The target is PqqD, the pyrroloquinoline quinone biosynthesis peptide chaperone from Alphaproteobacteria.

Target sequence: MTPATVPHLPRGVRLHHDRVRGTMVLLAPERALMLDEVGAAILGRVDGAAEVGQIAESLAQEYDAPLAEVSADVAEFLSDLARERLVDLHG

Starting nanobody, numbered sequentially along the chain: EVQLVESGGGLVQPGGSLRLSCAASDYIFSTYTMGWYRQAPGKGREFVAAISRSGRTDYADSVKGRFTISRDNSKNTVYLQMNSLRAEDTAVYYCAAFRLGIRGEEYWGQGTQVTVSS

Predicted starting complex, target first:
């Protein structure tokens, strides 16, 4: 994975706001993952067009956080989801 | 089913050192951020240290400069080197594994007692 990689949600995988729990959930055909604030923020920027580097820059600016640390967290999170086929990585 | 196994706790004098170990399954070690929490009697669990799969570390302010977390990928093991121990470090120490960005998917070890006493 590089800063130029473009993530997207595969068919059957979507973000959902769970009104009962008040949390964001990543829904897939046979599982649901409850997201914390970091996971929701990252996946909320996954639209099939934004690059990983652009996602990290946007998050670093919004949360006033060091770009290097945000970049590592974004890459780790998306790589983990890609290993489980919950995110597709292009580029 | 148990997937995290702590060891290395014990009784030590103030100023002493201990090294805690936590062995994890291949899946946990390759997928999760590993860390240590501790719980003193009558208190909630508090964060001590964490290490990401890439080796980035984070520490509670109360242990910075005294504790070092590290990982050995060949043994699927995380260590907590505790130096300059104080009475307030007395607690049950728990190895924990959690996924970045996802809540409710966490594993805990059984705990190992660390007692710092004269």
């Amino acid at each position: 994975m590089t800063p130029a990689t473009v993530p997207h949600l595969p068919r059957g995988v979507r973000l959902h706001h769970d009104r009962v729990r008040g949390t964001m959930v990543l829904l897939a055909p046979e599982r649901a993952l409850m997201l914390d604030e970091v996971g929701a923020a990252i996946l909320g920027r996954v639209d099939g067009a934004a690059e990983v580097g652009q996602i990290a820059e946007s998050l670093a600016q919004e949360y006033d956080a060091p770009l290097a640390e945000v970049s590592a967290d974004v890459a780790e999170f998306l790589s983990d989801l890609a290993r489980e086929r919950l995110v597709d990585l292009h580029g | 089913e148990v997937q995290l196994v702590e060891s290395g706790g014990g009784l030590v004098q103030p100023g002493g050192s201990l090294r805690l170990s936590c062995a994890a399954s291949d899946y946990i070690f390759s997928t999760y951020t590993m860390g240590w929490y501790r719980q003193a009697p009558g208190k909630g669990r508090e964060f001590v240290a964490a290490i990401s799969r890439s080796g980035r570390t984070d520490y509670a302010d109360s242990v910075k400069g005294r504790f070092t977390i590290s990982r050995d990928n060949s043994k699927n093991t995380v260590y907590l080197q505790m130096n300059s121990l104080r009475a307030e470090d007395t607690a049950v120490y728990y190895c924990a594994a959690f996924r970045l960005g996802i809540r409710g998917e966490e594993y805990w070890g059984q705990g190992t007692q660390v007692t710092v006493s004269s």

Every structure and binding effect here is computed, not measured.

## Design 1

We begin with G101H/I102L in the nanobody's CDR3. Gly101 makes a backbone hydrogen bond with target Asp36, and Ile102 rests on target Leu33. Predicted affinity is higher, and this becomes the current lead.

Leu102 still meets Leu33. His101 keeps the backbone bond, hydrogen-bonds to target Asp36 and Asp73, and packs against both, along with Val38, Gly39 and Phe77. A polar ring plausibly suits this partly acidic, partly greasy site, though the mutations are not separated.

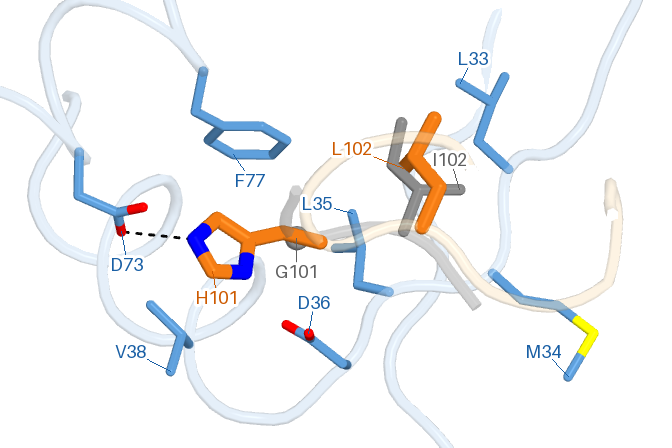
G101H/I102L near target Leu33, Asp36, Asp73 and Phe77, with old side chains gray, new ones orange and target residues blue. Dashes in these pictures mark polar contacts in a single prediction; only those that persist from model to model count as bonds in the text.

## Design 2

Next is F98G/H101G in CDR3. Phe98 has no lasting target contact, while His101 reaches from target Asp36 to Phe77. Predicted binding is greatly reduced. The pose shifts, and Gly101 keeps only its backbone bond. Losing the histidine probably hurts, and Phe98 may support the loop from within.

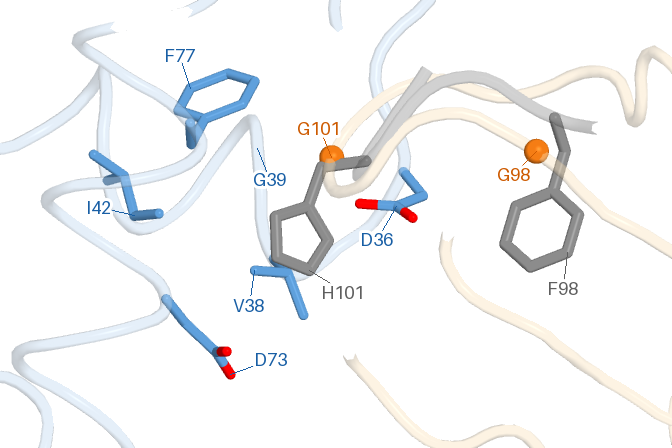
F98G/H101G with target Asp36, Val38, Asp73 and Phe77.

## Design 3

R56S/H101R changes that histidine along with CDR2's Arg56, which forms salt bridges with target Asp73 and Glu76. The calculation strongly disfavors it, and no reliable pose emerges. Serine cannot make those bridges, and arginine may fit the histidine's site poorly.

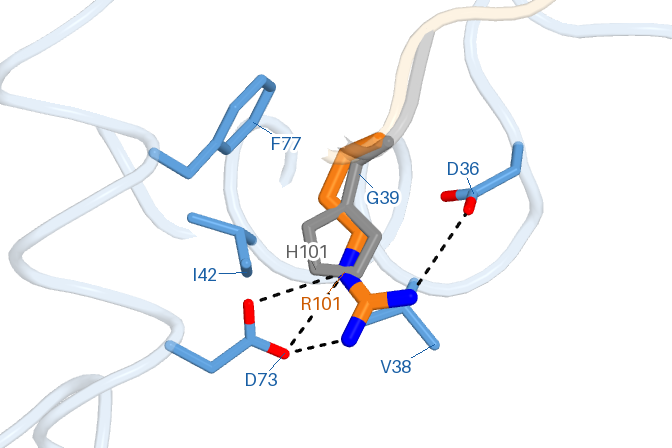
H101R with target Asp36, Asp73 and Phe77.

## Design 4

R53W/R56K replaces both Arg56 and its CDR2 neighbor Arg53, which pairs with target Asp80 and lies against Arg83. Predicted affinity is much lower, and the nanobody's placement is uncertain. Tryptophan gives up a positive charge facing an acidic helix, a likely cost.

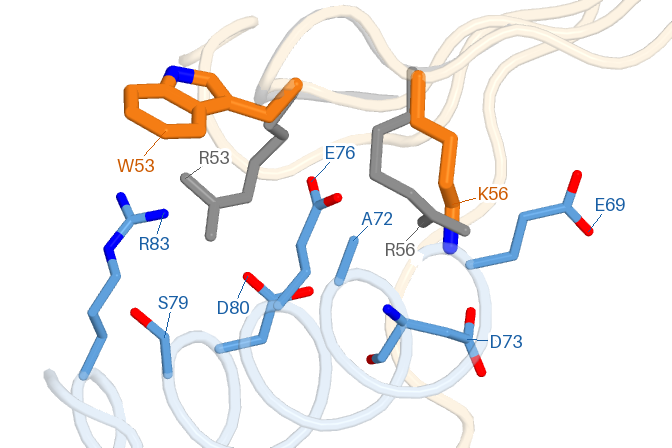
R53W/R56K laid onto the lead's pose, near target Asp73, Glu76 and Asp80.

## Design 5

In R53N/L102W, the outgoing arginine pairs with target Asp80 and the leucine touches target Leu33. Predicted binding is sharply reduced, with no dependable model of the complex. Asparagine is short and neutral, and tryptophan may be too bulky; either could be responsible.

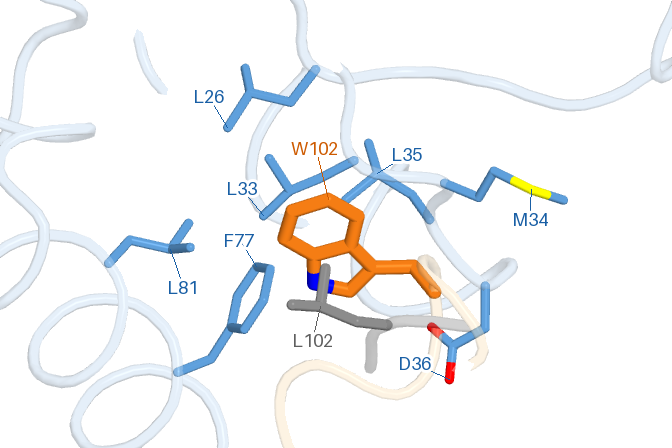
L102W laid onto the lead's pose, near target Leu33 and Phe77.

## Design 6

Now take R56H/L100W. Arg56 bridges target Asp73 and Glu76, and CDR3's Leu100 packs against target Glu76 and Phe77. This pair is heavily disfavored by the calculation, which settles on no clear pose. Histidine lacks arginine's reach and steady charge, while tryptophan may crowd the helix.

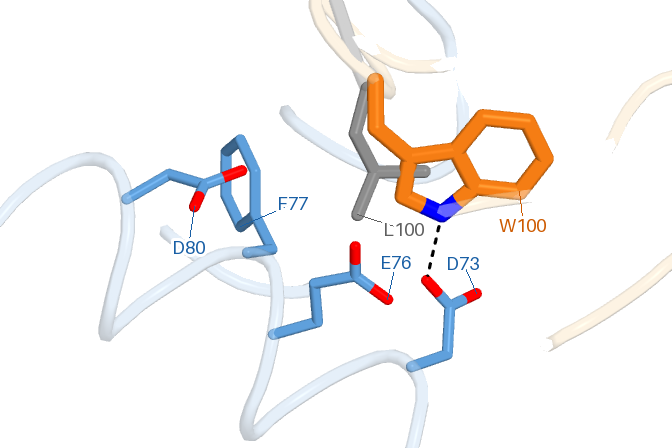
L100W with target Asp73, Glu76 and Phe77.

## Design 7

S52R/R53T moves an arginine along CDR2. Ser52 hydrogen-bonds to target Glu76, and Arg53 pairs with target Asp80. Predicted affinity is lower. Arg52 forms salt bridges with target Asp73 and Glu76, and Thr53 hydrogen-bonds to target Arg83, but the Asp80 bridge is gone. Where the charge sits seems to matter.

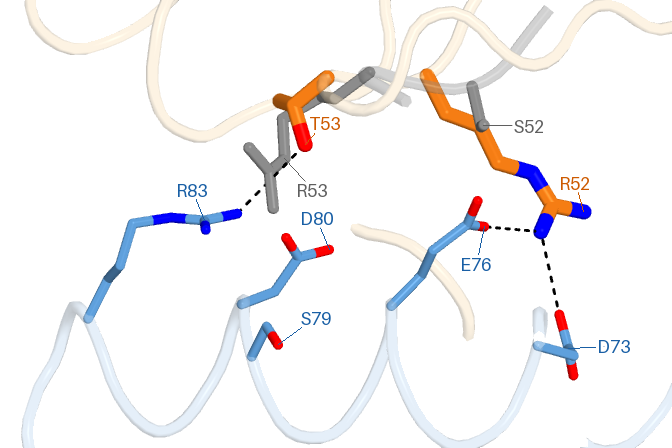
S52R/R53T with target Asp73, Glu76, Asp80 and Arg83.

## Design 8

Back in CDR3, we have L102I/R103P. Leu102 touches target Leu33; Arg103 makes a backbone hydrogen bond with target Met34 and packs on Leu35 and Asp36. Predicted binding is far weaker, and no convincing pose appears. The starting design accommodated Ile102, so suspicion falls on proline, which has no backbone NH and restricts the loop's shape.

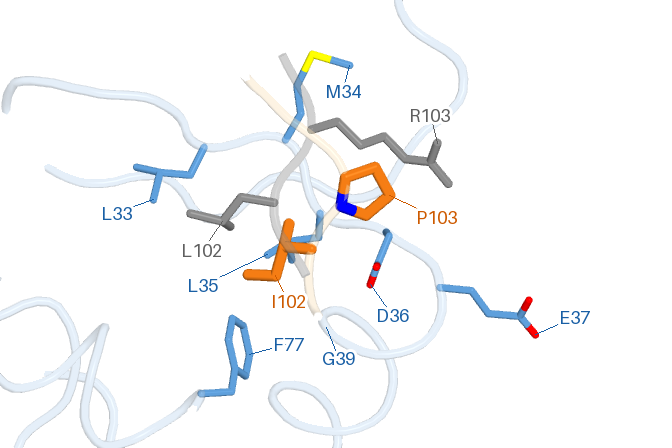
L102I/R103P laid onto the lead's pose, near target Leu33, Met34 and Asp36.

## Design 9

S30G/R56K alters CDR1's Ser30, which has a backbone hydrogen bond with target Arg83, and Arg56, the partner of target Asp73 and Glu76. Predicted affinity is substantially lower. Gly30 only grazes Arg83, Lys56 finds no stable partner, and the nanobody's Arg53 and Ser54 lose hydrogen bonds to Glu76. Charge alone may not replace arginine's broad guanidinium group, which can engage two carboxylates.

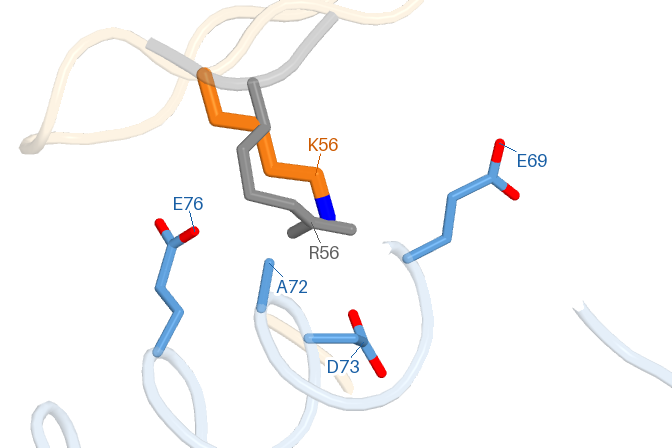
R56K with target Ala72, Asp73 and Glu76.

## Design 10

With S30R/L100I, we change the serine bonded to target Arg83 and the leucine lying on target Glu76 and Phe77. The calculation disfavors this by a wide margin and cannot place the nanobody reliably. Arg30 could repel Arg83, and isoleucine's earlier branching could spoil the packing.

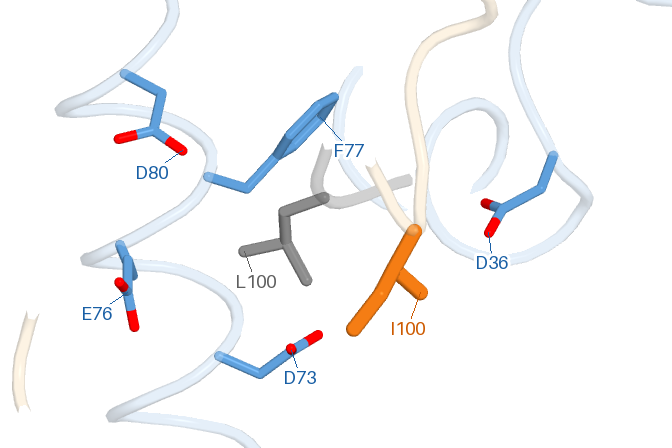
L100I laid onto the lead's pose, near target Glu76 and Phe77.

## Design 11

Consider R56K/L102G, where the arginine engages target Asp73 and Glu76 and the leucine covers target Leu33. Predicted binding is greatly reduced, and the pose is unresolved. Lysine may again be a poor substitute, while glycine removes a hydrophobic contact and probably loosens CDR3.

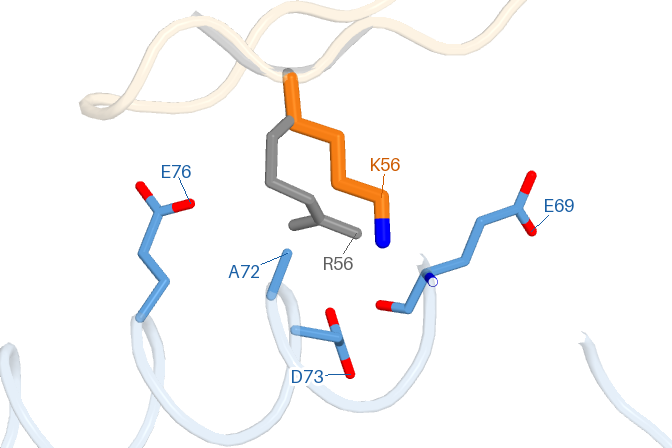
R56K laid onto the lead's pose, near target Asp73 and Glu76.

## Design 12

R53K/R56E changes the two arginines facing target Asp73, Glu76 and Asp80. Predicted affinity is far lower, without a trustworthy pose. Glu56 would put a negative charge beside target carboxylates, making repulsion a likely contributor. The effect of Lys53 cannot be separated.

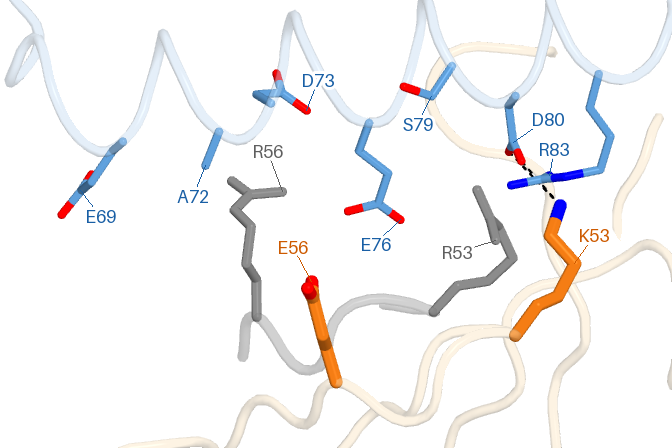
R53K/R56E with target Asp73, Glu76 and Asp80.

## Design 13

Next comes S54I/R103T. CDR2's Ser54 hydrogen-bonds to target Glu76 through both backbone and side chain. Arg103 bonds to the backbone of target Met34 and lies against Leu35 and Asp36. Predicted binding is improved, and this takes over as the current lead.

Ile54 keeps the backbone bond and now packs on Glu76. Thr103 keeps the Met34 bond and the Asp36 contact. Added packing may help, as may threonine's preference for an extended backbone, but neither mutation is tested alone.

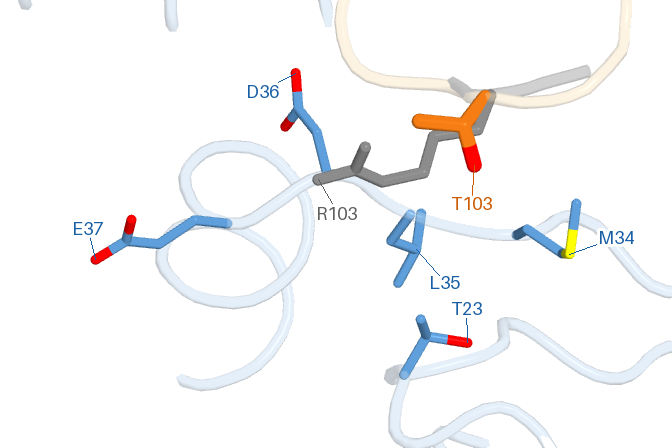
R103T with target Met34, Leu35 and Asp36.

## Design 14

L102M/T103M replaces the leucine on target Leu33 and the threonine beside target Met34 and Asp36. The calculation strongly disfavors it. Yet Met102 reaches target Leu33, Phe77 and Leu81, while Met103 keeps the backbone bond and trades Asp36 packing for Met34 and Leu35. These contacts do not explain the loss.

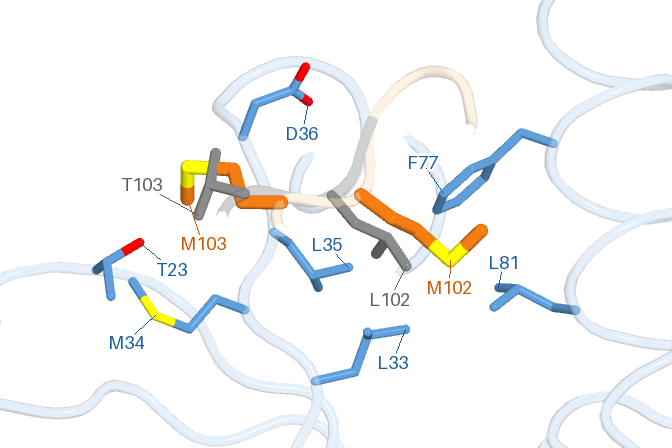
L102M/T103M with target Leu33, Met34, Phe77 and Leu81.

## Design 15

In R99A/T103D, CDR3's Arg99 starts out paired with target Glu84, though close to target Arg31, and Thr103 touches target Met34 and Asp36. Predicted affinity is much lower, and no firm pose is found. Alanine forfeits the salt bridge, and aspartate may be repelled by Asp36.

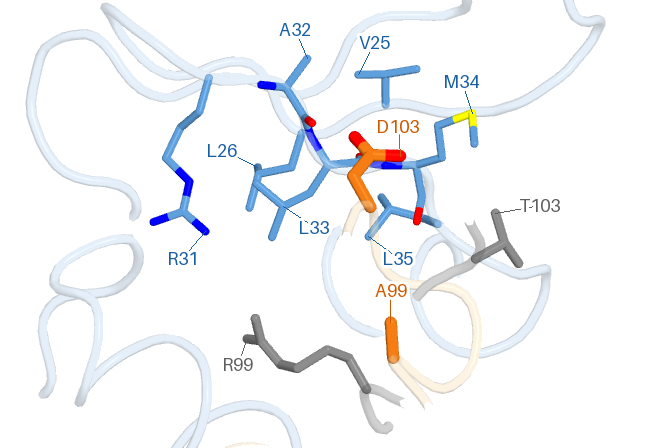
R99A/T103D laid onto the lead's pose, near target Arg31, Met34 and Leu35.

## Design 16

S30R/H101G revisits the serine bonded to target Arg83 and the histidine between target Asp36 and Asp73. Predicted binding is reduced. Arg30 scarcely reaches Arg83, and Gly101 retains only the backbone bond to Asp36. This again suggests the histidine side chain matters, though Arg30 may share the blame.

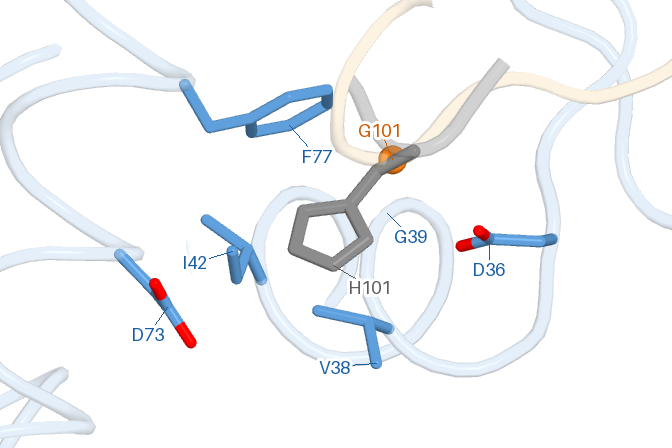
H101G with target Asp36, Val38, Asp73 and Phe77.

## Design 17

For I54V/L100Y, both original residues pack on target Glu76; Ile54 also bonds to it through the backbone, and Leu100 touches target Phe77. The result is disfavored by the calculation. Val54 still packs but loses the bond, Tyr100 only brushes Phe77, and the nanobody's Arg56 stops packing on target Ala72 and Asp73. The larger ring may unseat nearby contacts.

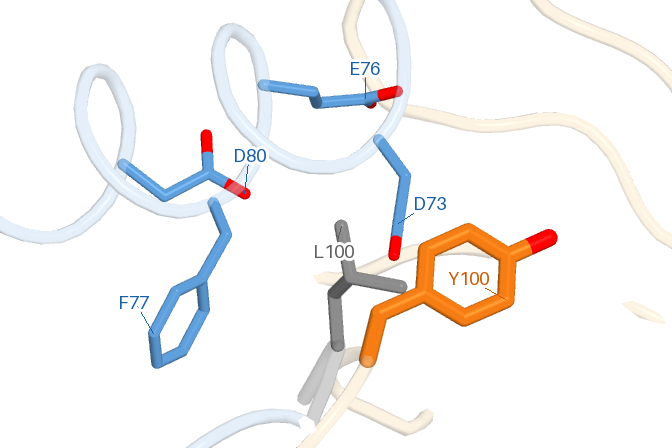
L100Y with target Asp73, Glu76 and Phe77.

## Design 18

S30N/I54T changes two residues whose backbones bond to the target, at Arg83 and Glu76 respectively. Predicted binding is essentially unchanged, so the current lead stays. Both bonds survive, and Thr54 packs on Glu76 while adding a hydrogen bond to it. These positions seem to allow some variety when the backbone bonds hold.

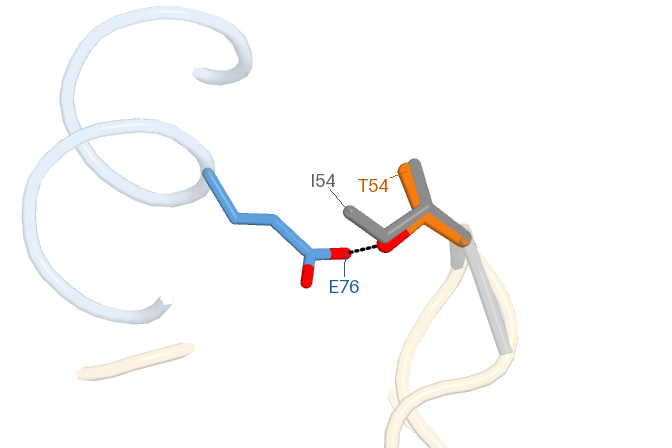
I54T with target Glu76.

## Design 19

S52R/R53Q replaces the serine bonded to target Glu76 and the arginine contacting target Glu76, Ser79, Asp80 and Arg83. Predicted affinity is far lower. Arg52 bridges target Asp73 and Glu76, but Gln53 makes no lasting contact, and the nanobody's Ser30 loses its bond to Arg83. As in Design 7, the new bridges apparently cannot make up for Arg53.

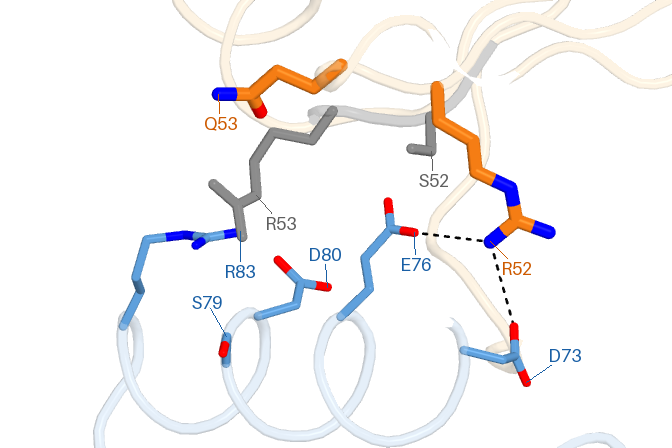
S52R/R53Q with target Asp73, Glu76, Asp80 and Arg83.

## What this target wants

The best overall is Design 13, carrying S54I/G101H/I102L/R103T. Its predicted binding is greatly improved over the start, and its modelled interface is moderately confident.

Its sequence: EVQLVESGGGLVQPGGSLRLSCAASDYIFSTYTMGWYRQAPGKGREFVAAISRIGRTDYADSVKGRFTISRDNSKNTVYLQMNSLRAEDTAVYYCAAFRLHLTGEEYWGQGTQVTVSS

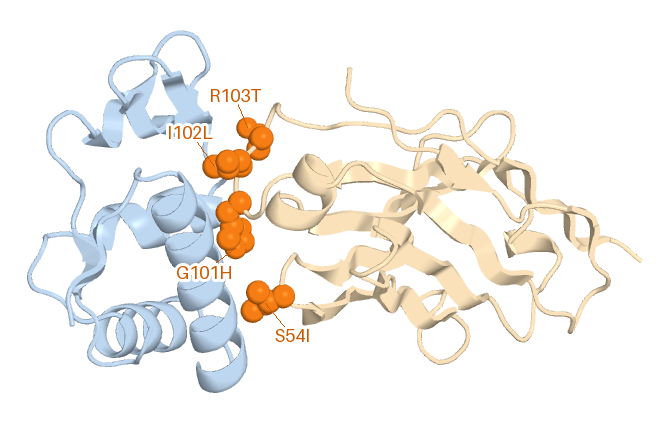
The whole final complex, with the target pale blue, the nanobody pale orange and side chains that differ from the start as orange spheres.

Since mutations always came in pairs, preferences at single positions are inferences. In CDR2, the predictions favor arginines at 53 and 56, facing target Asp73, Glu76 and Asp80. Around Glu76, they favor serine at nanobody position 52 and isoleucine or threonine at 54. In CDR1, serine or asparagine at 30 preserves the backbone bond to target Arg83.

In CDR3, they favor histidine at 101, between target Asp36 and Asp73, flanked by leucines at 100 and 102 against target Phe77 and Leu33. They also favor keeping the nanobody's Phe98, its Arg99 opposite target Glu84, and its Thr103 bonded to the backbone of target Met34.

The calculations argue against replacing either CDR2 arginine, even with lysine, and against acidic residues at nanobody positions 56 or 103. They also disfavor designs with large aromatics at 100 or 102, glycine at 98, 101 or 102, or proline or methionine at 103.